Designing a minibinder against an OsmC family protein

The target is an OsmC family protein from Leekyejoonella antrihumi, or possibly one domain of it.

Target sequence: MRGRAPMKVQVTQIAGQRFEVHTDGATLTVDVPTAQGGQPGGFSSGELLLGALGACMLGTLVEAEALQGTQLEGVAVELVAEAAAKPQRIGSIDVHLELPAGLPPQQQDRYTRSPSRCKIHNTLHQPPTITMHTSTANTARIAHS

Starting binder, 87 residues: NNPNEISEERGIDIFLHQKAKFLEIREEYNSFPDEEHPEDVRRTYYSAKRNYEYLLRKYESGKFDVTQRELDDFLDLLLDLIQYFFF

Predicted complex (target, then binder):
């Protein structure tokens, strides 16, 4: 087999600042925070970034435990971000990993080390090239509005 | 008491799980010509292969007297390769 199939998502505007994110078999909603007028049940784009990192970290930990012959149960992670300016961005992320009770110290060290090997962590430390490609919608679709 | 010590029974259990995953990675790595892999992936793969062969020799000898550090080194290499090959 040659190469890797690319990951693909589609994001479409529903109304204003409300968007849907689609993958094969999954959808979720993006909106402004409810404190700023967004609808309940949506994520902000910043929250999606934190969620991607958290899920990636836990997934890597689950893999590390599987490589030790263990099905991991009872872990969670909280991610707390602080803003930065110039430019506006997420400036820092604190990760709070909650471990199962009763782990030996050696296992706790592995648990804190393994999540940092995940793909999303690596991506944030070696950011990808982002290239914009622009097109316009076909005239018949625009004429229906 | 010694964080580097591991019982032979536990060490073997860990190695057999690591071995199963390494064999999946080997199949995936060998599905492409060696020169098509990025240099850092190639270096990591051959480091993992050396660790695998060392651990396999210990396992086949009937005395699995490896350290926790040695198993953790292999784990770290496997996790890095998993991110590249399996997302």
């Amino acid at each position: 087999m040659r190469g890797r199939a690319p990951m693909k998502v589609q994001v479409t505007q529903i109304a204003g600042q409300r968007f849907e994110v689609h993958t094969d078999g999954a959808t979720l909603t993006v909106d402004v925070p409810t404190a700023q007028g967004g609808q309940p049940g949506g994520f902000s784009s910043g929250e999606l970034l934190l969620g991607a990192l958290g899920a990636c970290m836990l997934g890597t930990l689950v893999e590390a435990e599987a490589l030790q012959g263990t099905q991991l149960e009872g872990v969670a992670v909280e991610l707390v971000a602080e803003a930065a300016a110039k430019p506006q961005r997420i400036g820092s992320i604190d990760v709070h990993l909650e471990l199962p009770a009763g782990l030996p110290p050696q296992q706790q060290d592995r648990y804190t080390r393994s999540p940092s090997r995940c793909k999303i962590h690596n991506t944030l430390h070696q950011p990808p090239t982002i290239t914009m490609h622009t097109s316009t919608a076909n005239t018949a679709r625009i004429a229906h509005s | 008491n010694n964080p580097n010590e591991i019982s032979e029974e536990r060490g073997i259990d860990i190695f057999l799980h690591q071995k199963a995953k390494f064999l999946e990675i080997r199949e995936e790595y060998n599905s492409f010509p060696d020169e098509e892999h990025p240099e850092d992936v190639r270096r990591t793969y051959y480091s993992a292969k050396r660790n695998y062969e060392y651990l396999l020799r210990k396992y086949e000898s009937g005395k699995f007297d490896v350290t926790q550090r040695e198993l953790d080194d292999f784990l770290d290499l496997l996790l890095d390769l998993i991110q590249y090959f399996f997302f």

The target's site includes a helical stretch bearing Thr60, Glu63, Ala64, Leu67 and Gln68, followed by Gly69 in a loop. Nearby lie the basic residues Arg110, Arg113, Arg117 and Lys119, along with Arg4 near the N-terminus. The binder meets this surface mainly with its first and third helices.

All structures and binding effects here come from computation, and none is an experimental observation. Each candidate is compared with the baseline, the best design so far. Substitutions always refer to the binder.

1. Problem: What does Asp13Ala/Leu78Thr/Leu79Ala, spanning helices 1 and 3, do to the starting design? Solution: It is expected to hurt greatly. In the baseline, Leu78 rests against target Leu67, Leu79 covers target Glu63, Ala64, Leu67 and Arg117, and Asp13 only grazes the site. The candidate cannot be placed reliably. Shrinking both leucines plausibly removes nonpolar cover, although no single substitution is isolated.

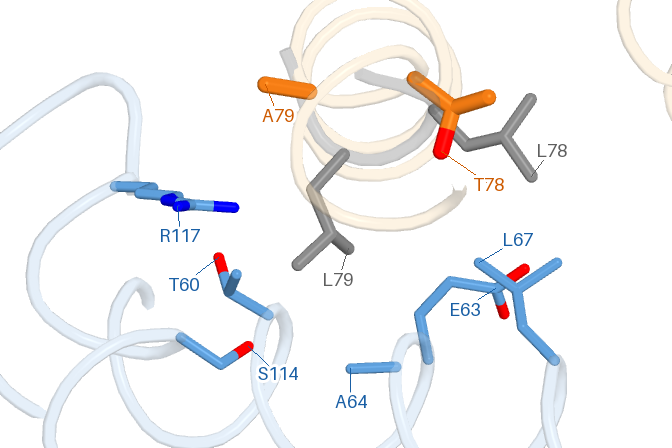
Leu79Ala and Leu78Thr near target Glu63, Ala64, Leu67 and Arg117, with old side chains gray, new ones orange and target residues blue. Each close-up shows one of several predicted models, with close polar atoms joined by dashes; the description keeps to bonds found in a majority of the models.

2. Problem: How does Asp72Pro, in helix 3, fare? Solution: It ranks far lower. Asp72 only brushes target Arg110 and Arg113, yet with proline the binding arrangement becomes uncertain. Proline lacks a backbone NH and may distort the helix, and it also removes a negative charge near the arginines.

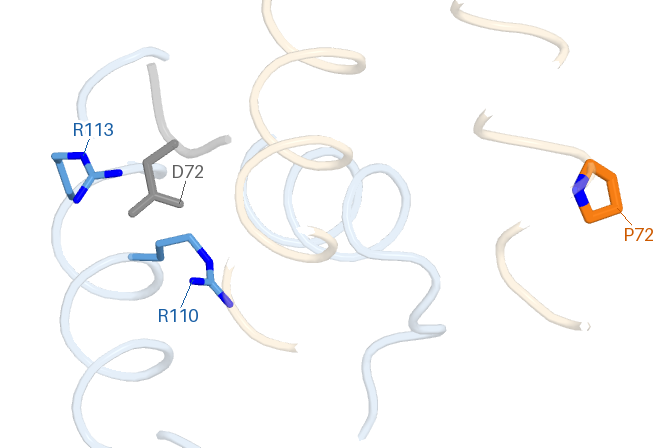
Asp72Pro, laid onto the baseline pose, beside target Arg110 and Arg113.

3. Problem: What follows from Leu78Arg, further along that helix? Solution: It is predicted to be strongly deleterious. Leu78 makes a hydrophobic contact with target Leu67, and no dependable complex emerges with arginine. A long, charged side chain is probably a poor partner for that leucine.

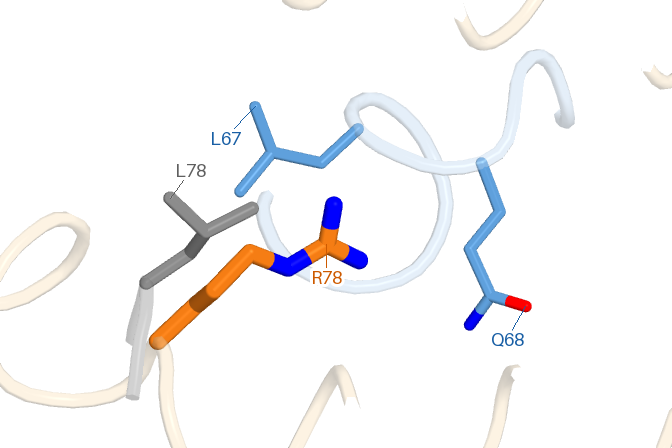
Leu78Arg beside target Leu67 and Gln68.

4. Problem: Where does Asn2Gln/Gln18Val/Asp72Gln rank? Solution: It ranks lower. Asn2, in the opening loop, has no lasting target contact, while Gln18 in helix 1 leans on target Leu67 and Asp72 lies near the arginines. The candidate's placement is uncertain, so the shorter, branched valine and the lost charge are both possible causes.

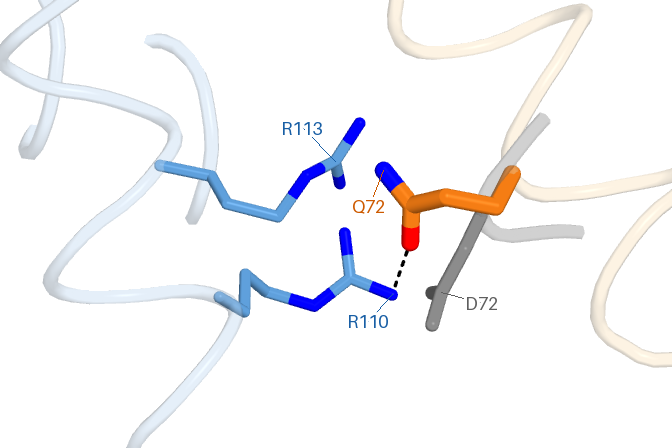
Asp72Gln beside target Arg110 and Arg113.

5. Problem: What is the effect of Ile82Met, late in helix 3? Solution: It is expected to hurt considerably. Ile82 has only glancing contact with target Glu63 and Leu67, and methionine leaves the docking unresolved. Isoleucine's compact, branched shape may matter, but these light contacts do not explain so large a loss.

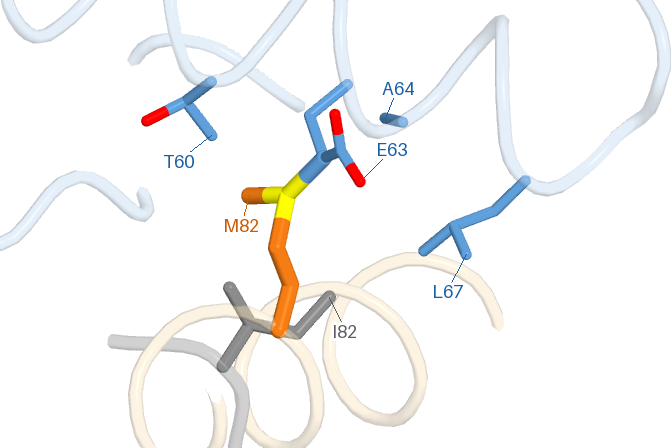
Ile82Met near target Thr60, Glu63, Ala64 and Leu67.

6. Problem: How does Arg10His/Ile82Gln/Phe87Trp compare? Solution: It ranks much lower. Arg10 in helix 1 hydrogen-bonds to the backbone of target Gln68, and the terminal Phe87 skims target Lys119. No trustworthy arrangement is found for the candidate. Polar glutamine at the already sensitive position 82 could be responsible, but so could either companion substitution.

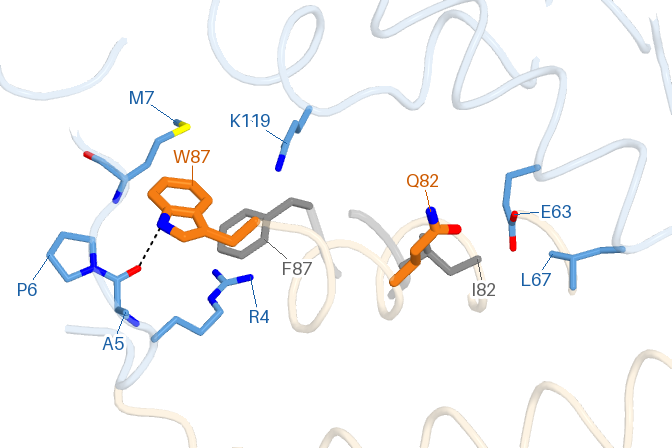
Phe87Trp and Ile82Gln with target Arg4, Glu63, Leu67 and Lys119.

7. Problem: What happens with Gln83Asn, in helix 3? Solution: The substitution is predicted to be highly deleterious. Gln83 lies against target Arg117 and Cys118 and hydrogen-bonds to the backbone of target Lys119. With asparagine, the binder has no clear placement. The same amide on a chain one carbon shorter probably cannot reach as well.

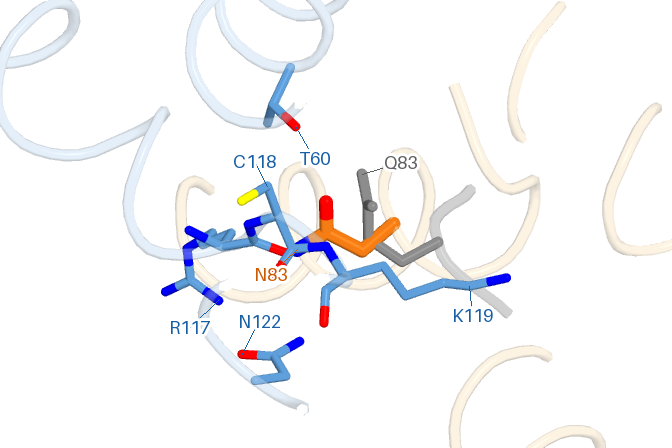
Gln83Asn, laid onto the baseline pose, near target Arg117, Cys118 and Lys119.

8. Problem: What does Arg10Gln/Asp13Glu/Glu36Asp/Phe87Asn do in helix 1 and the loops? Solution: It is predicted to be neutral, and the baseline stays. Position 10 loses its hydrogen bond, position 36 its faint contact with target Arg2, and Leu79 its contact with target Leu67, while Glu13 remains peripheral. In exchange, the Asn87 backbone bonds to target Lys119, Asp72 forms a salt bridge with target Arg113, and Leu79 meets target Thr60. These shifts may cancel out.

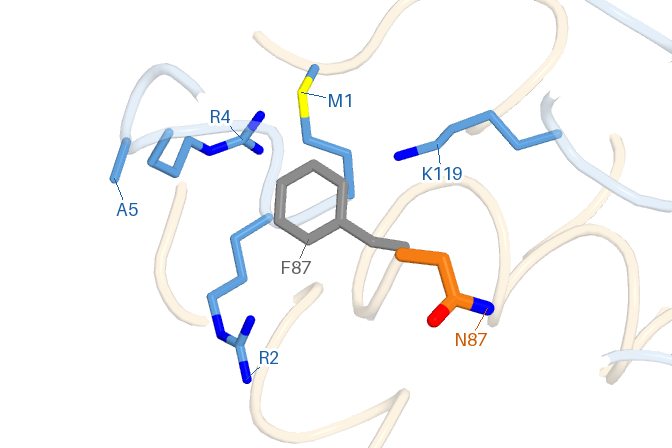
Phe87Asn near target Arg2, Arg4 and Lys119.

9. Problem: How does Tyr84Trp, near the end of helix 3, fare? Solution: It is expected to help, and becomes the baseline. Tyr84 grazes target Arg4, whereas the larger indole lightly contacts Arg2, Gly3 and Arg4. Broader cover of this segment may be the benefit, though the contacts are too faint to settle it, and Leu79 loses touch with target Leu67. The new model also shows salt bridges from Lys21 to target Glu63 and from Asp72 to target Arg110.

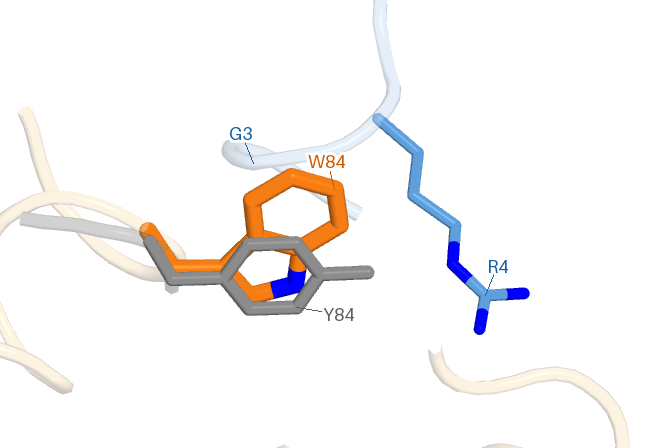
Tyr84Trp beside target Gly3 and Arg4.

10. Problem: With Trp84 in place, what does His17Ser do in helix 1? Solution: This candidate ranks lower. His17 lies against both Leu67 and Gly69 of the target, but serine keeps only Leu67. In this setting the smaller side chain seems to leave a gap, which a new backbone hydrogen bond from Trp84 to target Arg4 does not offset.

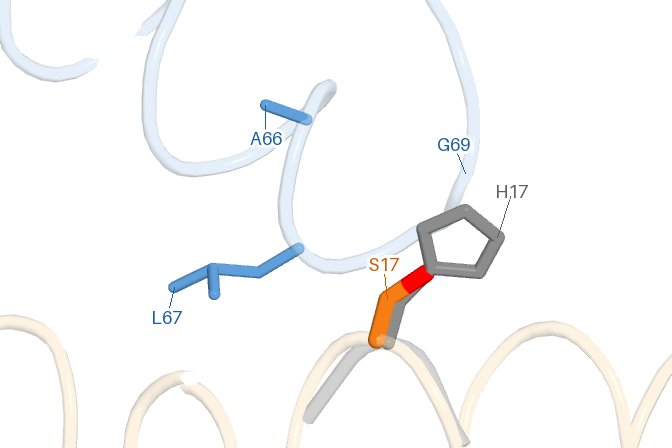
His17Ser near target Ala66, Leu67 and Gly69.

11. Problem: What about Lys21His, one turn further on? Solution: It is expected to hurt badly. Histidine keeps the contact with target Leu67 but, being shorter and mostly uncharged, loses the salt bridge to target Glu63. His17 and Gln18 also stop nestling against Leu67, although Gln18 gains a backbone bond to it, and His17 and Leu75 reach target Gln68. The lost bridge and altered packing may both contribute here.

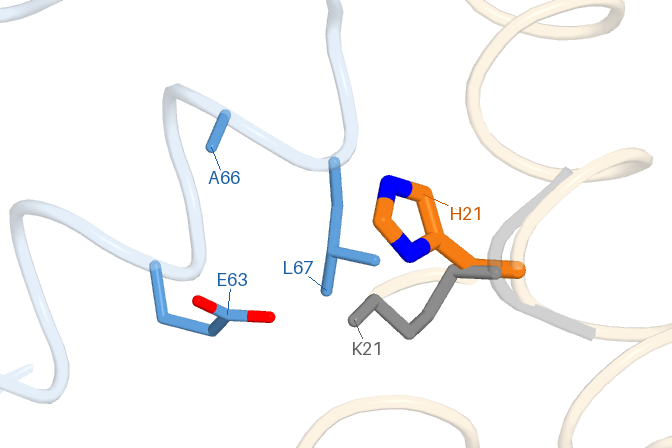
Lys21His near target Glu63, Ala66 and Leu67.

12. Problem: What is the outcome of Asp80Glu, in helix 3? Solution: It is predicted to be deleterious. The salt bridge from Asp80 to target Arg117 dwindles to a marginal contact, and Asp72 and Leu75 both lose target Arg110. The charge is unchanged, so the extra carbon probably misplaces the carboxylate.

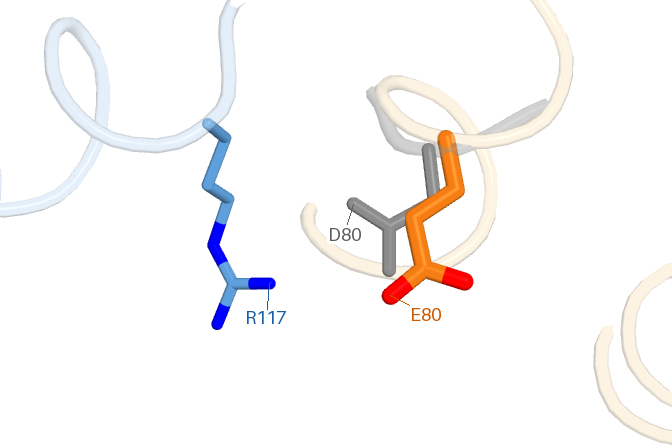
Asp80Glu beside target Arg117.

13. Problem: Where does Lys21His/Leu55His/Phe87Arg rank? Solution: It falls far lower. In the baseline, Lys21 pairs with target Glu63, the Phe87 backbone bonds to target Lys119, and Leu55 in helix 2 is away from the interface. The candidate yields no reliable complex. Lys21His alone is similarly costly on this baseline, so the result says little about the other two.

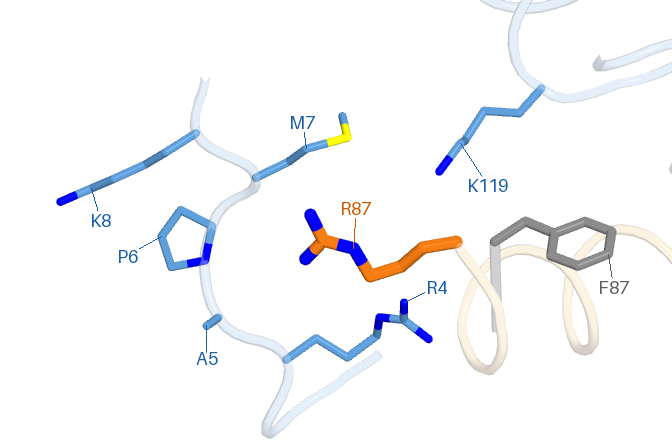
Phe87Arg near target Arg4, Ala5, Pro6 and Lys119.

14. Problem: How does Glu36Gly/Leu78Asn/Leu79Trp/Phe87Tyr fare? Solution: It is predicted to be severely deleterious. Leu78 adjoins target Leu67, Leu79 sits among target Thr60, Glu63, Ala64, Ser114 and Arg117, and the backbones of Glu36 and Phe87 bond to target Arg4 and Lys119, respectively. How the candidate would dock is unclear. Tryptophan may crowd the site while asparagine removes nonpolar surface, but the four effects cannot be separated.

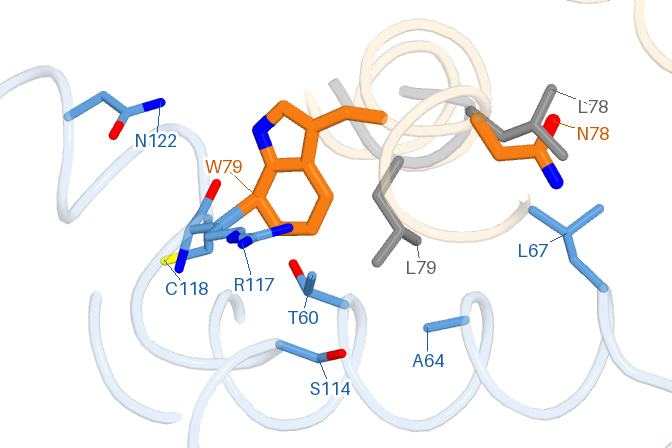
Leu79Trp and Leu78Asn near target Thr60, Ala64, Leu67 and Arg117.

15. Problem: What does Asp13Leu do in helix 1? Solution: It ranks far lower. Asp13 makes only fleeting contact with target Gln68 and Gly69, yet leucine leaves no well-defined binding arrangement. The contacts do not account for this. The position may prefer an acid, since glutamate appears in the neutral candidate 8.

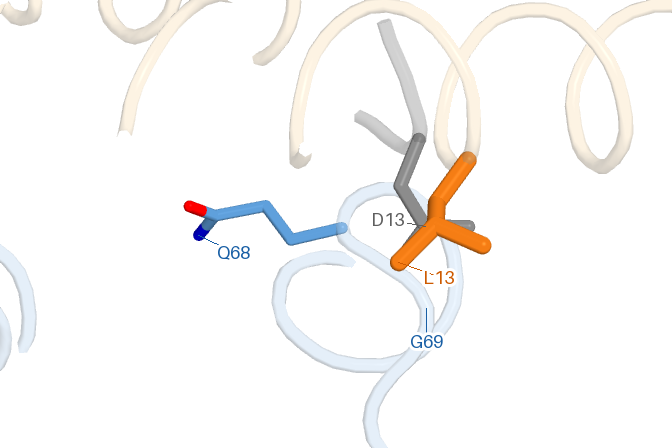
Asp13Leu beside target Gln68 and Gly69.

16. Problem: How does His17Ser/Gln18Met/Leu55His compare? Solution: The combination is expected to hurt. Ser17 trades the packing of histidine for a hydrogen bond to the backbone of target Leu67. Met18 touches that leucine more lightly than glutamine does, and His55 stays clear of the target. Asp72 and Leu75 gain contacts with target Arg113 and Gln68, but Leu75 loses target Arg110 and Leu79 loses target Glu63. Looser packing may outweigh the new bond.

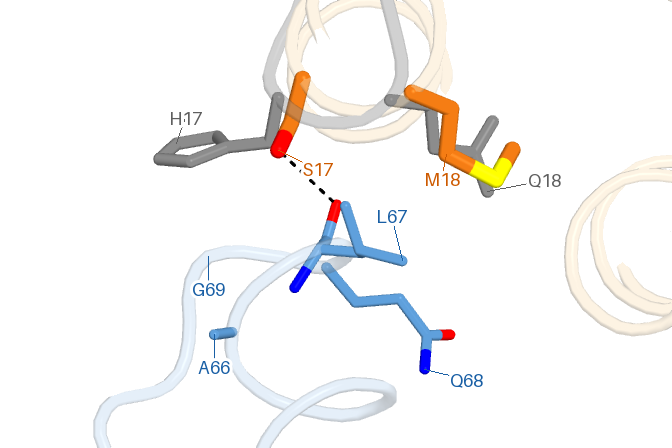
His17Ser and Gln18Met near target Ala66, Leu67, Gln68 and Gly69.

17. Problem: What happens with His17Ser/Gln18Met/Lys21His, all in helix 1? Solution: It ranks higher and becomes the baseline. Ser17 now hydrogen-bonds to the backbones of target Leu67 and Gly69 and lies against target Gln68. Met18 bonds backbone to backbone with Leu67, and His21 rests on that leucine without the Glu63 salt bridge. Elsewhere, Arg10 and Gln83 lose hydrogen bonds to target Gln68 and Thr60, while binder His37, Gln68 and Asp72 gain contacts. Since Ser17 and His21 each rank lower alone, the substitutions appear to cooperate, perhaps letting the helix sit closer.

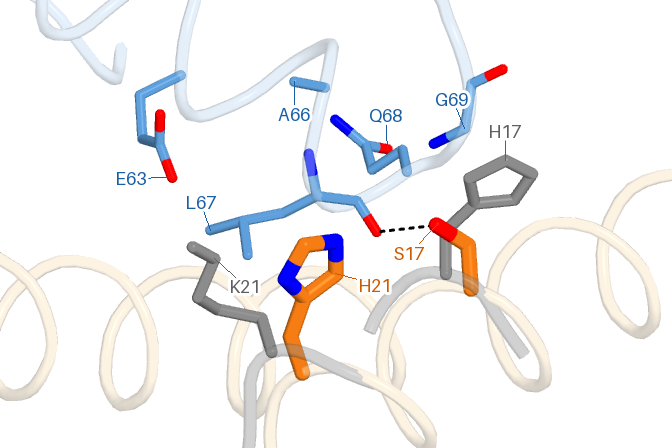
His17Ser and Lys21His near target Glu63, Leu67, Gln68 and Gly69.

18. Problem: What does Leu55His/Leu75Asp/Phe86Tyr/Phe87Arg do on this baseline? Solution: It is predicted to be beneficial and is carried forward. In helix 3, Asp75 keeps the leucine's contacts with target Ala64, Leu67 and Gln68, adding a hydrogen bond to that glutamine and a salt bridge to target Arg113. Arg87 keeps the backbone bond to target Lys119, adds another to target Arg4, and pairs with target Glu63. Binder Gln68 and Asp72 also bond to target Gln68. Tyr86 loses a faint contact with Arg4, and His55 makes none. The new charge pairs are a plausible explanation, though no substitution is isolated.

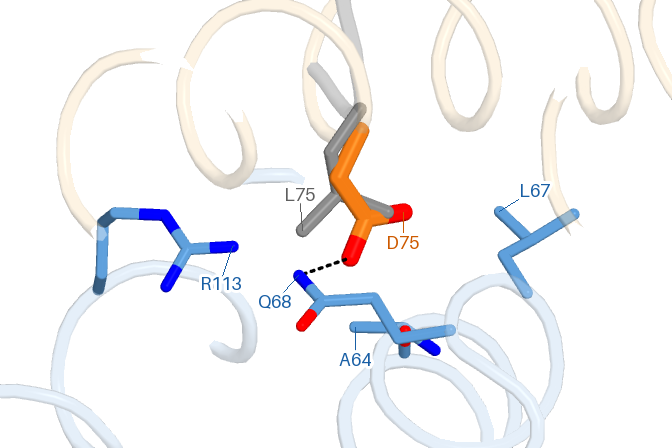
Leu75Asp near target Ala64, Leu67, Gln68 and Arg113.

Candidate 18 is the best design overall. It carries His17Ser/Gln18Met/Lys21His/Leu55His/Leu75Asp/Tyr84Trp/Phe86Tyr/Phe87Arg, ranks far higher than the start, and has a confidently predicted interface.

Final sequence: NNPNEISEERGIDIFLSMKAHFLEIREEYNSFPDEEHPEDVRRTYYSAKRNYEYHLRKYESGKFDVTQRELDDFDDLLLDLIQWFYR

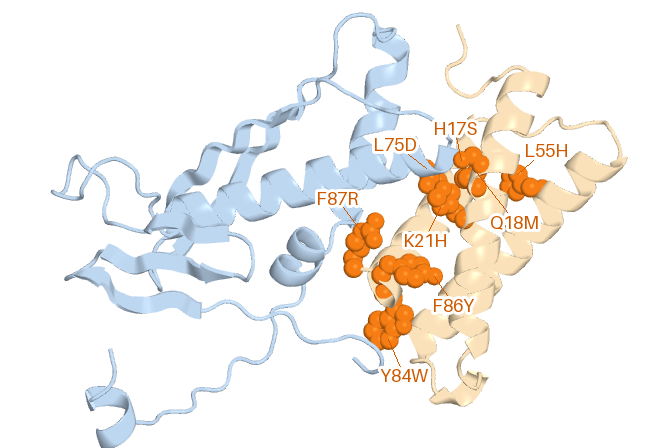
The whole final complex, with the target pale blue, the binder pale orange and side chains that differ from the start as orange spheres.

What does this target want from a binder? The predictions favor close cover of target Leu67 and its neighbors, with leucines at binder positions 78 and 79 and isoleucine at 82. On helix 1, they favor Ser17, Met18 and His21 as a set, the small hydroxyl side chain bonding to the target's backbone.

Facing target Arg110, Arg113 and Arg117, the models favor aspartates at 72, 75, 76 and 80, although Asp76 is never varied and Asp75 arrives with other substitutions. Toward the C-terminus, they favor glutamine's reach at 83, tryptophan at 84 near target Arg4 and, in the final combination, arginine at 87 opposite target Glu63.

The predictions argue against proline at 72, arginine at 78, leucine at 13, and Ser17 or His21 introduced alone. They also disfavor the seemingly conservative Asp80Glu, Ile82Met and Gln83Asn, which suggests that this surface needs the right length and shape as well as the right chemistry.